# Substitutions in a nanobody designed against a DUF4878 protein

The target is a DUF4878 domain-containing protein from Bacillaceae, and the sequence studied may be a single domain of it. Its site combines a helical stretch rich in aromatic residues with neighbouring strands and loops that carry both hydrophobic and charged side chains.

Target sequence: MAILCVLAAWFVHSISKSEQEQVIDKFYKSEQEGDFGSSWNLFHSSMKDRFSKNAYVTERSHIYMGHFGVQTFDYEIGNMKKIDDWQNPGTSQKETVYQTEVKLLFKSKFGTFSILQKVYVVKEKEKWVVLWEYENR

Starting nanobody (VHH): QVQLVESGGGLVQAGGSLRLSCAASRSTSSILIMGWYRQAPGKQRELVADINDGGITDYADSVKGRFTIARDNAKNTAYLQMNSLKPEDTAVYYCNAVDTRRNLLSLWGQGTQVTVSS

Predicted complex (target, then binder):
Amino acid sequence: MAILCVLAAWFVHSISKSEQEQVIDKFYKSEQEGDFGSSWNLFHSSMKDRFSKNAYVTERSHIYMGHFGVQTFDYEIGNMKKIDDWQNPGTSQKETVYQTEVKLLFKSKFGTFSILQKVYVVKEKEKWVVLWEYENR
Amino acid sequence: QVQLVESGGGLVQAGGSLRLSCAASRSTSSILIMGWYRQAPGKQRELVADINDGGITDYADSVKGRFTIARDNAKNTAYLQMNSLKPEDTAVYYCNAVDTRRNLLSLWGQGTQVTVSS
Repeated sequence: MAILCVLAAWFVHSISKSEQEQVIDKFYKSEQEGDFGSSWNLFHSSMKDRFSKNAYVTERSHIYMGHFGVQTFDYEIGNMKKIDDWQNPGTSQKETVYQTEVKLLFKSKFGTFSILQKVYVVKEKEKWVVLWEYENR
Repeated sequence: QVQLVESGGGLVQAGGSLRLSCAASRSTSSILIMGWYRQAPGKQRELVADINDGGITDYADSVKGRFTIARDNAKNTAYLQMNSLKPEDTAVYYCNAVDTRRNLLSLWGQGTQVTVSS
């Protein structure tokens, strides 16, 4: 009985995405569809403080449609890494977060290129939200 | 922190020329694209010209043949040569750089006014 319960739990875990991966997928799916308002809504509050929704939507449109000349891109979410003692830049608290790298592939007006984006998933007010790595001075 | 410093704007008669420069305050090897947007009063900011790190260029239809963008990767500086200027080119010109290390967030210059008198 206990062995069967463990195997069943392992099987369910193997076939489902984690909540952390689901929020990343929702974020990049929204970006892929050009719905930058919906992706912005999934940001951690520190990102929302850094730029308003309207500024973010305008900025992404300038980059993708202007500089890259694309309406969309392909993405792959890498393996999730758990980090137990992560220091949130906005607080002095240590917390458990999840990190991945998302590979973006652009068929741009300058040719095809890919980039890797380091992405954190952080729990804020009982929800998993997206945080990009900050660049300090 | 990387900053973009623009120069070269001003007042010019129609048919004249100006050369804009935009330099990154520090050398960054991750700047994928540099270019200019412009914004006239009451209008949306529009892309004028851009250039990638390999020297491939693109131009808005309204400036093609009149404007030339160039880039010096060693200096992280882009140049916009604007010839045969028209009153319709009057706008604030903003330098822009796209940095792959900043999650494709761009850097903007302060803007420089270009005024073309008829």

Residues are numbered sequentially along each chain, not by an antibody scheme. All structures and binding effects described here are computed, and none is measured. Every substitution is in the nanobody, and each mutant is built from and compared with the running best, initially the starting design.

## 1. Positions 58 and 103

Aspartate 58 to serine in CDR2, with asparagine 103 to histidine in CDR3, ranks better and becomes the running best. Ser58 replaces a salt bridge to the target's Lys109 with a hydrogen bond and adds packing against Phe110. His103 stays on the target's Trp132, giving up Gln117 for a hydrogen bond to the Glu133 backbone. Nearby, the nanobody's Arg101 gains a salt bridge to the target's Glu135. Neither substitution can be credited separately.

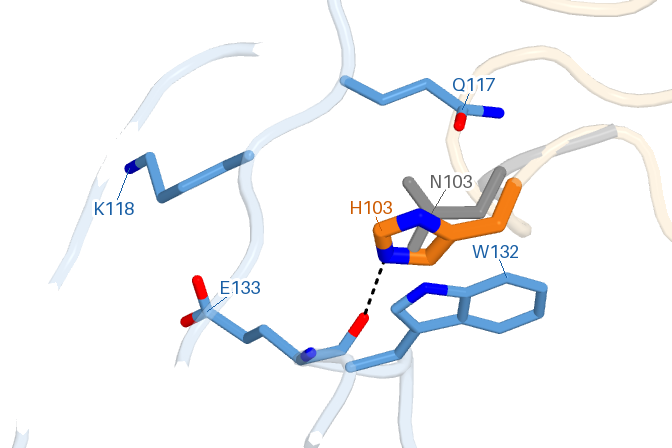
Asparagine 103 to histidine beside the target's Gln117, Trp132 and Glu133, with the old side chain gray, the new one orange and target residues blue. In every panel, a dashed line is a polar contact in that particular model; some don't hold up in repeat predictions, and the text doesn't count them.

## 2. Positions 96 and 104

Asparagine 96 to tyrosine and leucine 104 to methionine, both in CDR3, give a lower-ranking mutant. Met104 touches the same hydrophobic target residues as leucine: Phe68, Phe106 and Ile115. Tyr96, however, rests against the target's His67 without asparagine's hydrogen bond, and the nanobody's Asp50 also loses its bond to that histidine. Disturbed polar pairing around His67 is a plausible cause.

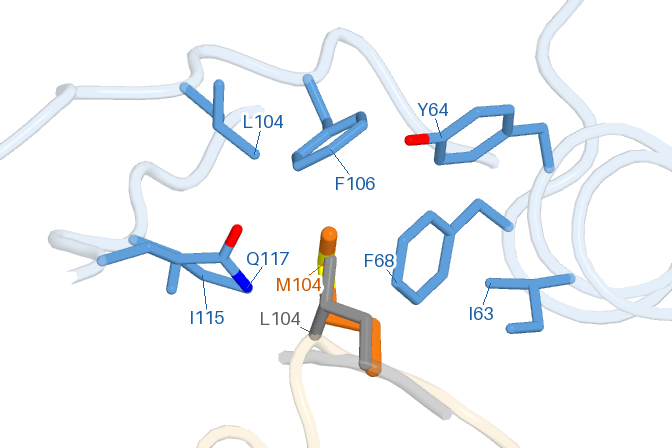
Leucine 104 to methionine among the target's Ile63, Phe68, Phe106 and Ile115.

## 3. Positions 105 and 106

The CDR3 mutant with leucine 105 to asparagine and serine 106 to leucine ranks higher, and both substitutions are kept. Asn105 makes little contact, abandoning the target's Phe51, Tyr56 and Trp132. Leu106 trades serine's hydrogen bond to the target's Glu59 for packing along Glu59, His62 and Ile63. In the framework, Tyr37 gains a hydrogen bond to the target's His62, while Trp108 leaves Glu59. Covering this helix may be worth more than the contacts surrendered.

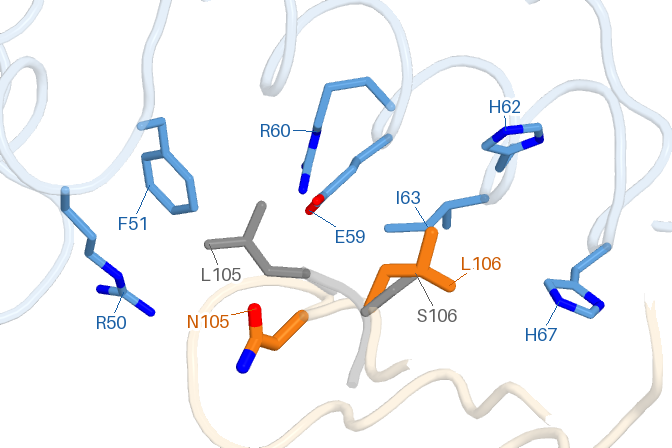
Leucine 105 to asparagine and serine 106 to leucine, with the target's Phe51, Glu59, His62 and Ile63.

## 4. Positions 52 and 98

With asparagine 52 to isoleucine in CDR2 and valine 98 to phenylalanine in CDR3, the design ranks worse. Ile52 lies on the target's Phe110, as asparagine does. Phe98 reaches the target's Ile115 but loses His67, and the nanobody's Leu32 and Tyr37 lose, respectively, packing on Phe68 and a hydrogen bond to His62. The ring may be too bulky for a space that valine fits.

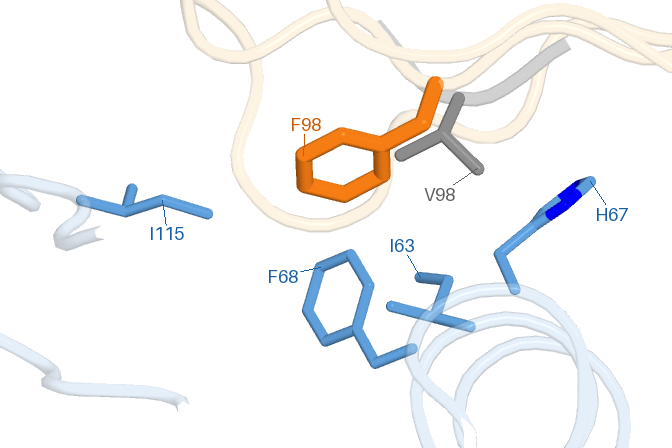
Valine 98 to phenylalanine near the target's Ile63, His67, Phe68 and Ile115.

## 5. Positions 58 and 96

Serine 58 to leucine, combined with asparagine 96 to glycine, ranks far worse. No reliable binding pose emerges, so only the original contacts can guide interpretation. In the running best, Ser58 hydrogen-bonds to the target's Lys109 and Asn96 to its His67. Neither replacement has a side chain capable of such a bond.

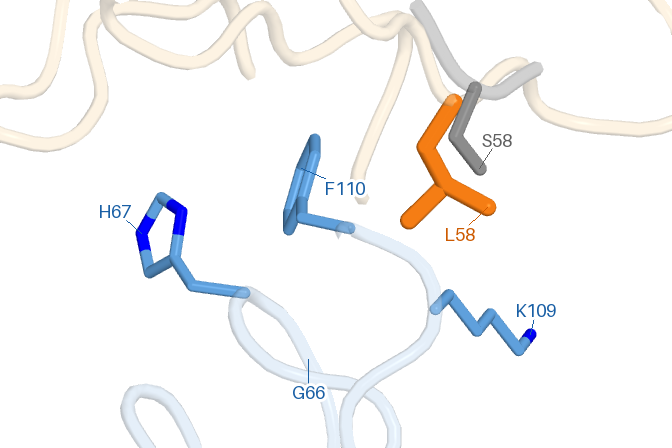
Serine 58 to leucine, with the target's Lys109 and Phe110.

## 6. Positions 52 and 103

Asparagine 52 to serine plus histidine 103 to phenylalanine leaves the ranking about level, and the running best is retained. Ser52 preserves contact with the target's Phe110. Phe103 loses histidine's hydrogen bonds to the target's Gln117 and Lys118 backbone, but settles among Phe51, Trp132 and Tyr134. Aromatic packing may compensate for the missing polar contacts.

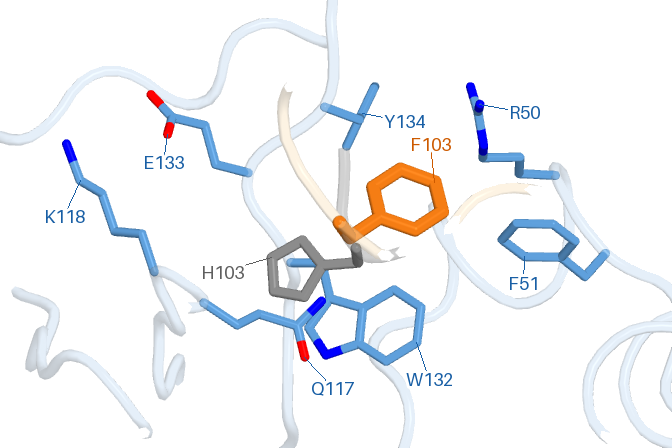
Histidine 103 to phenylalanine among the target's Phe51, Gln117, Trp132 and Tyr134.

## 7. Positions 50 and 103

A far lower rank follows aspartate 50 to tyrosine in CDR2 and histidine 103 to serine. The model cannot place this mutant with confidence. Asp50 normally links two parts of the target, hydrogen-bonding to His67 and forming a salt bridge with Lys109. Tyrosine removes that charge and adds bulk, while serine offers no ring to the target's Trp132. Either loss could be responsible.

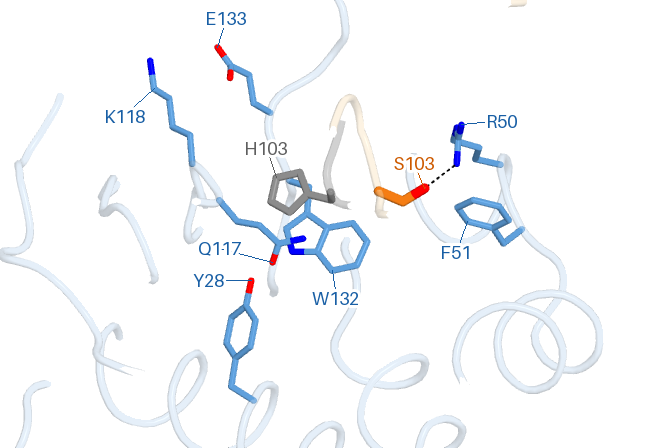
Histidine 103 to serine near the target's Gln117, Lys118 and Trp132.

## 8. Positions 52 and 105

Changing asparagine 52 to tryptophan and asparagine 105 to tryptophan makes the design rank much worse. Both rings find partners on the target: Trp52 extends from Phe110 to Phe68 and Phe113, and Trp105 meets Phe51. Yet the nanobody's Ser58 stops packing on Lys109, Val98 leaves Ile63, and Tyr37 loses a hydrogen bond to His62. The added bulk appears to displace established contacts.

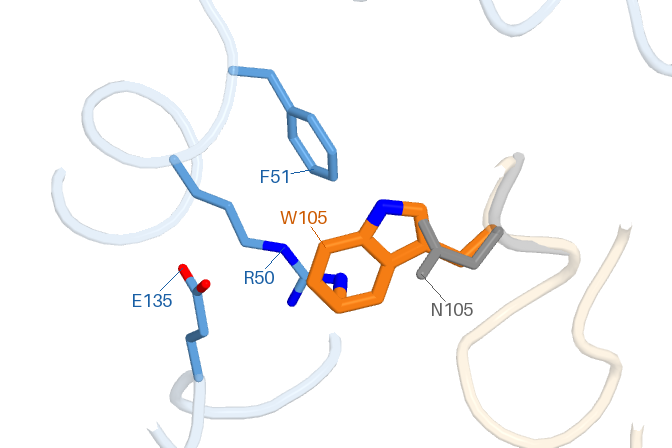
Asparagine 105 to tryptophan beside the target's Arg50, Phe51 and Glu135.

## 9. Positions 102 and 106

Arginine 102 to serine in CDR3, together with leucine 106 to serine, ranks lower. Arginine's salt bridge to the target's Glu133 disappears, and Ser102 only grazes Trp132. Ser106 recovers its hydrogen bond to the target's Glu59, as does the nanobody's Trp108, but no longer covers His62 and Ile63. The restored bonds seem insufficient to offset the lost charge pairing and packing.

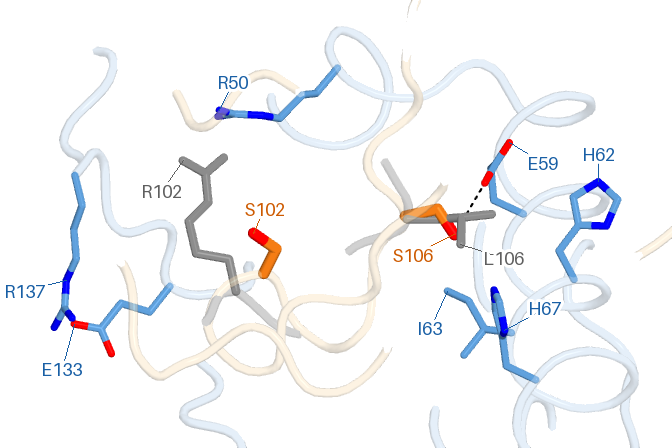
Leucine 106 to serine and arginine 102 to serine, with the target's Glu59, His62, Ile63 and Glu133.

## 10. Positions 32 and 100

Leucine 32 to isoleucine in CDR1 and threonine 100 to leucine in CDR3 rank better, giving a new running best. Ile32 keeps the target's Phe68 but releases Phe113, and Leu100, like threonine, only brushes Ile115. Elsewhere, the nanobody's Arg102 gains a backbone hydrogen bond to the target's Arg50, and its Leu104 leaves Phe106. These contacts do not clearly explain the improvement.

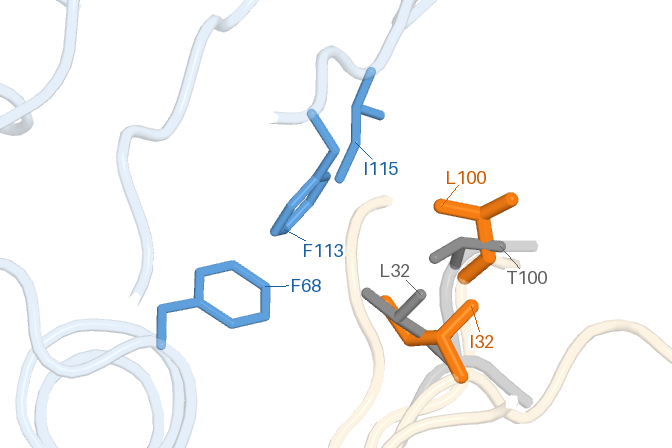
Leucine 32 to isoleucine and threonine 100 to leucine, with the target's Phe68, Phe113 and Ile115.

## 11. Positions 56 and 98

The mutant carrying isoleucine 56 to valine in CDR2 and valine 98 to phenylalanine ranks worse. Val56 still touches the target's Phe110. Phe98 again exchanges the target's His67 for Ile115, and again the nanobody loses the packing of residue 32 on Phe68 and a Tyr37 hydrogen bond to His62. The same disruption with a different accompanying substitution strengthens the inference that position 98 has little spare room.

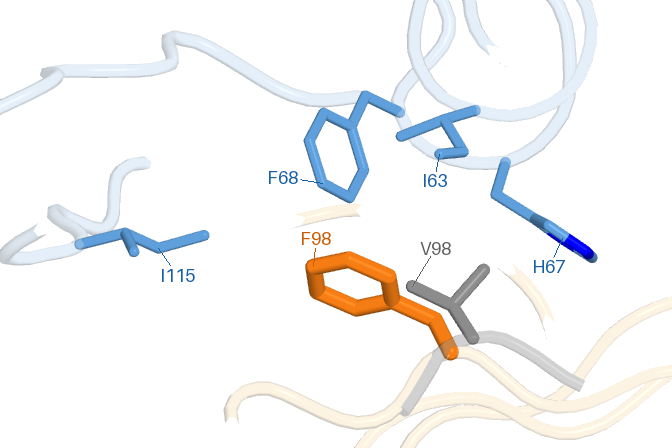
Valine 98 to phenylalanine, with the target's Ile63, His67, Phe68 and Ile115.

## 12. Positions 32 and 50

Isoleucine 32 to valine with aspartate 50 to threonine ranks far below the running best. Its placement on the target is uncertain. Valine shortens a side chain that lies against the target's Phe68, while threonine, although polar, cannot form a salt bridge with Lys109. Losing the charge is chemically the larger change, but the two effects are not separated.

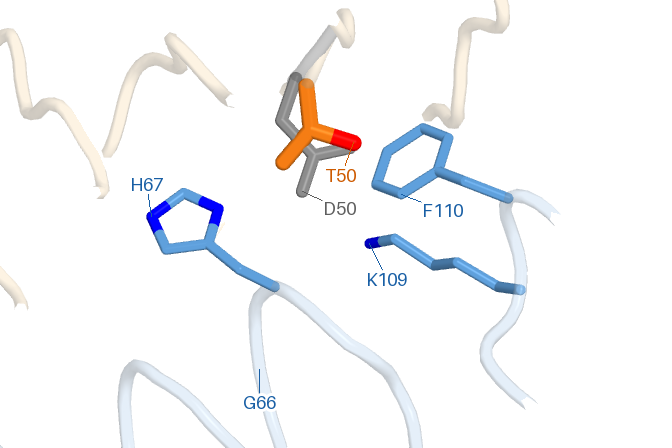
Aspartate 50 to threonine, overlaid on the earlier design's pose near the target's His67, Lys109 and Phe110.

## 13. Positions 33 and 104

For isoleucine 33 to glycine in CDR1 and leucine 104 to tyrosine, the ranking is much lower. There is no dependable pose to inspect. In the running best, Ile33 contacts the target's His67, Phe68 and Phe110, and Leu104 nestles among its Ile63, Tyr64, Phe68 and Ile115. Glycine probably leaves a cavity on one side of Phe68, while tyrosine may crowd the other.

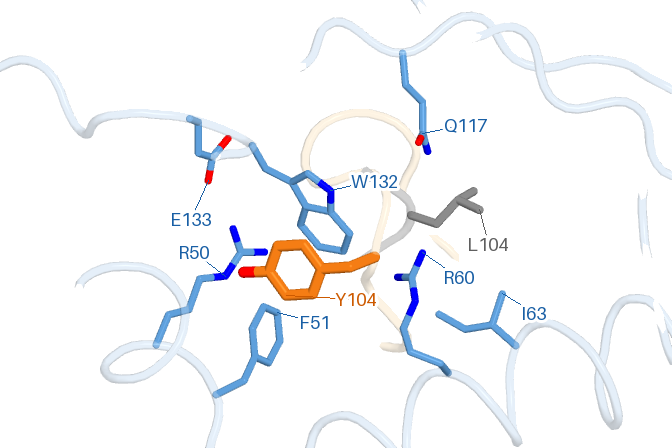
Leucine 104 to tyrosine, overlaid on the earlier design's pose near the target's Phe51, Arg60, Ile63 and Trp132.

## 14. Positions 52 and 102

Asparagine 52 to glycine, paired with arginine 102 to serine, ranks far worse. Gly52 scarcely reaches the target's Phe110, and the nanobody's Ser58 also loses that ring. Ser102 forfeits arginine's salt bridges to the target's Glu133 and Glu135 and the backbone hydrogen bond to Arg50. A positive charge seems to suit this acidic loop, despite the like charge of Arg50 nearby.

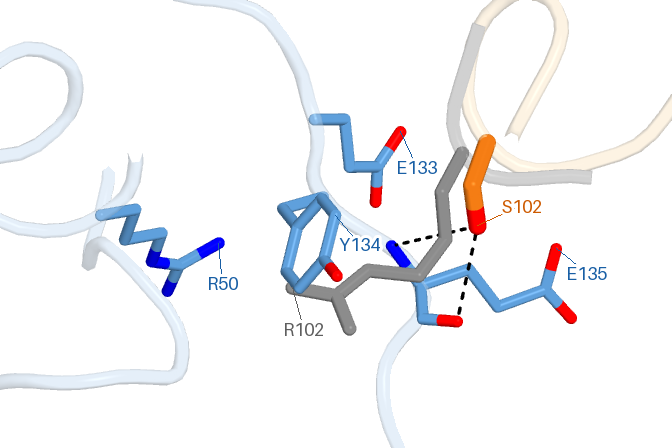
Arginine 102 to serine beside the target's Arg50, Glu133, Tyr134 and Glu135.

## 15. Positions 50 and 57

Introducing aspartate 50 to methionine and threonine 57 to leucine, both in CDR2, sends the design far down the ranking. The prediction yields no trustworthy arrangement of the complex. Thr57 has only marginal contact with the target's Phe110, so the likelier cause is Met50, which cannot reproduce aspartate's polar interactions with the target's His67 and Lys109.

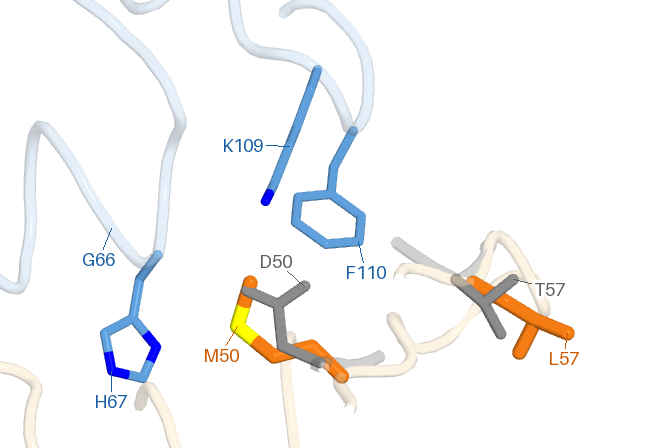
Aspartate 50 to methionine and threonine 57 to leucine, with the target's His67, Lys109 and Phe110.

## 16. Positions 103 and 106

Restoring two starting residues, histidine 103 to asparagine and leucine 106 to serine, ranks much worse. Asn103 keeps the target's Arg60 and Trp132 but loses Gln117 and the Lys118 backbone. Ser106 hydrogen-bonds to the target's Glu59 and touches Ile63, but not His62. The nanobody's Tyr37 loses a hydrogen bond to His62, and Arg102 its salt bridge to Glu133. The larger side chains may therefore also help position their neighbours.

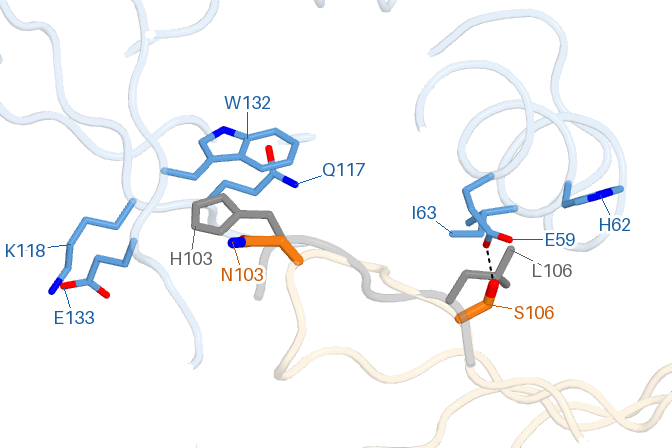
Histidine 103 to asparagine and leucine 106 to serine, with the target's Glu59, His62, Gln117 and Trp132.

## 17. Positions 50 and 56

Aspartate 50 to leucine and isoleucine 56 to threonine produce a mutant that ranks far lower. The nanobody shifts on the target. Leu50 leaves the target's His67, Lys109 and Phe110 for faint contact with Phe68 and Phe113, Thr56 finds no stable partner, and the nanobody's Tyr37 loses its hydrogen bonds to His62. This is consistent with Asp50 helping to fix the orientation.

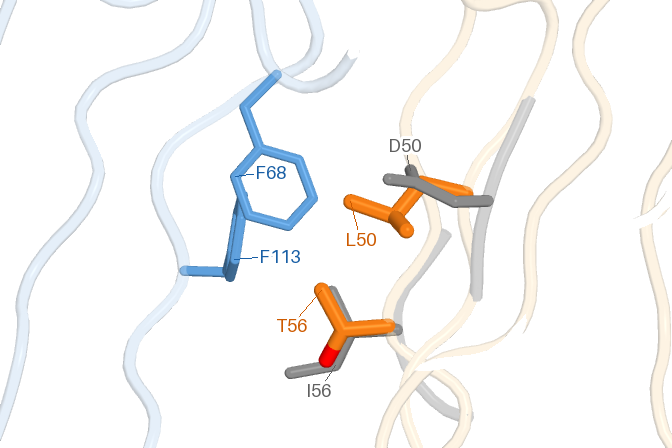
Aspartate 50 to leucine and isoleucine 56 to threonine near the target's Phe68 and Phe113, with the earlier nanobody overlaid on the new pose.

## What the predictions favor

The best design is mutant 10, which includes the substitutions of mutants 1 and 3. It ranks far better than the start, and its interface is predicted with confidence.

Final nanobody: QVQLVESGGGLVQAGGSLRLSCAASRSTSSIIIMGWYRQAPGKQRELVADINDGGITSYADSVKGRFTIARDNAKNTAYLQMNSLKPEDTAVYYCNAVDLRRHLNLLWGQGTQVTVSS

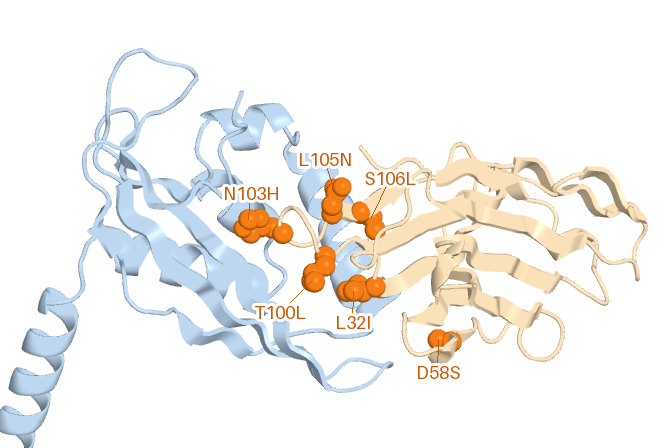
The whole final complex, with the target pale blue, the nanobody pale orange and side chains differing from the start as orange spheres.

Because substitutions come in pairs, preferences at single positions remain inferences. Around the target's His67 and Lys109, the predictions favor precise polar partners: aspartate at nanobody position 50, asparagine at 96 and serine at 58. Every mutant lacking Asp50 ranks far worse.

Against the target's helical stretch from Glu59 to Phe68, they favor aliphatic side chains, namely the nanobody's Ile32, Ile33, Val98, Leu104 and Leu106, supported by framework Tyr37 on His62. The target's Phe110 is suited by the nanobody's Ile56 and a small polar residue at 52. Beside the target's Trp132, position 103 appears to need a ring, histidine or possibly phenylalanine, and the acidic Glu133 and Glu135 call for arginine at 102.

The changes to avoid, on these predictions, are removing the charges at 50 and 102, shrinking 33, 52, 102 or 106 to glycine or serine where that sacrifices contact, and adding large rings at 52, 96, 98 or 104, where they tend to disturb the surrounding interface.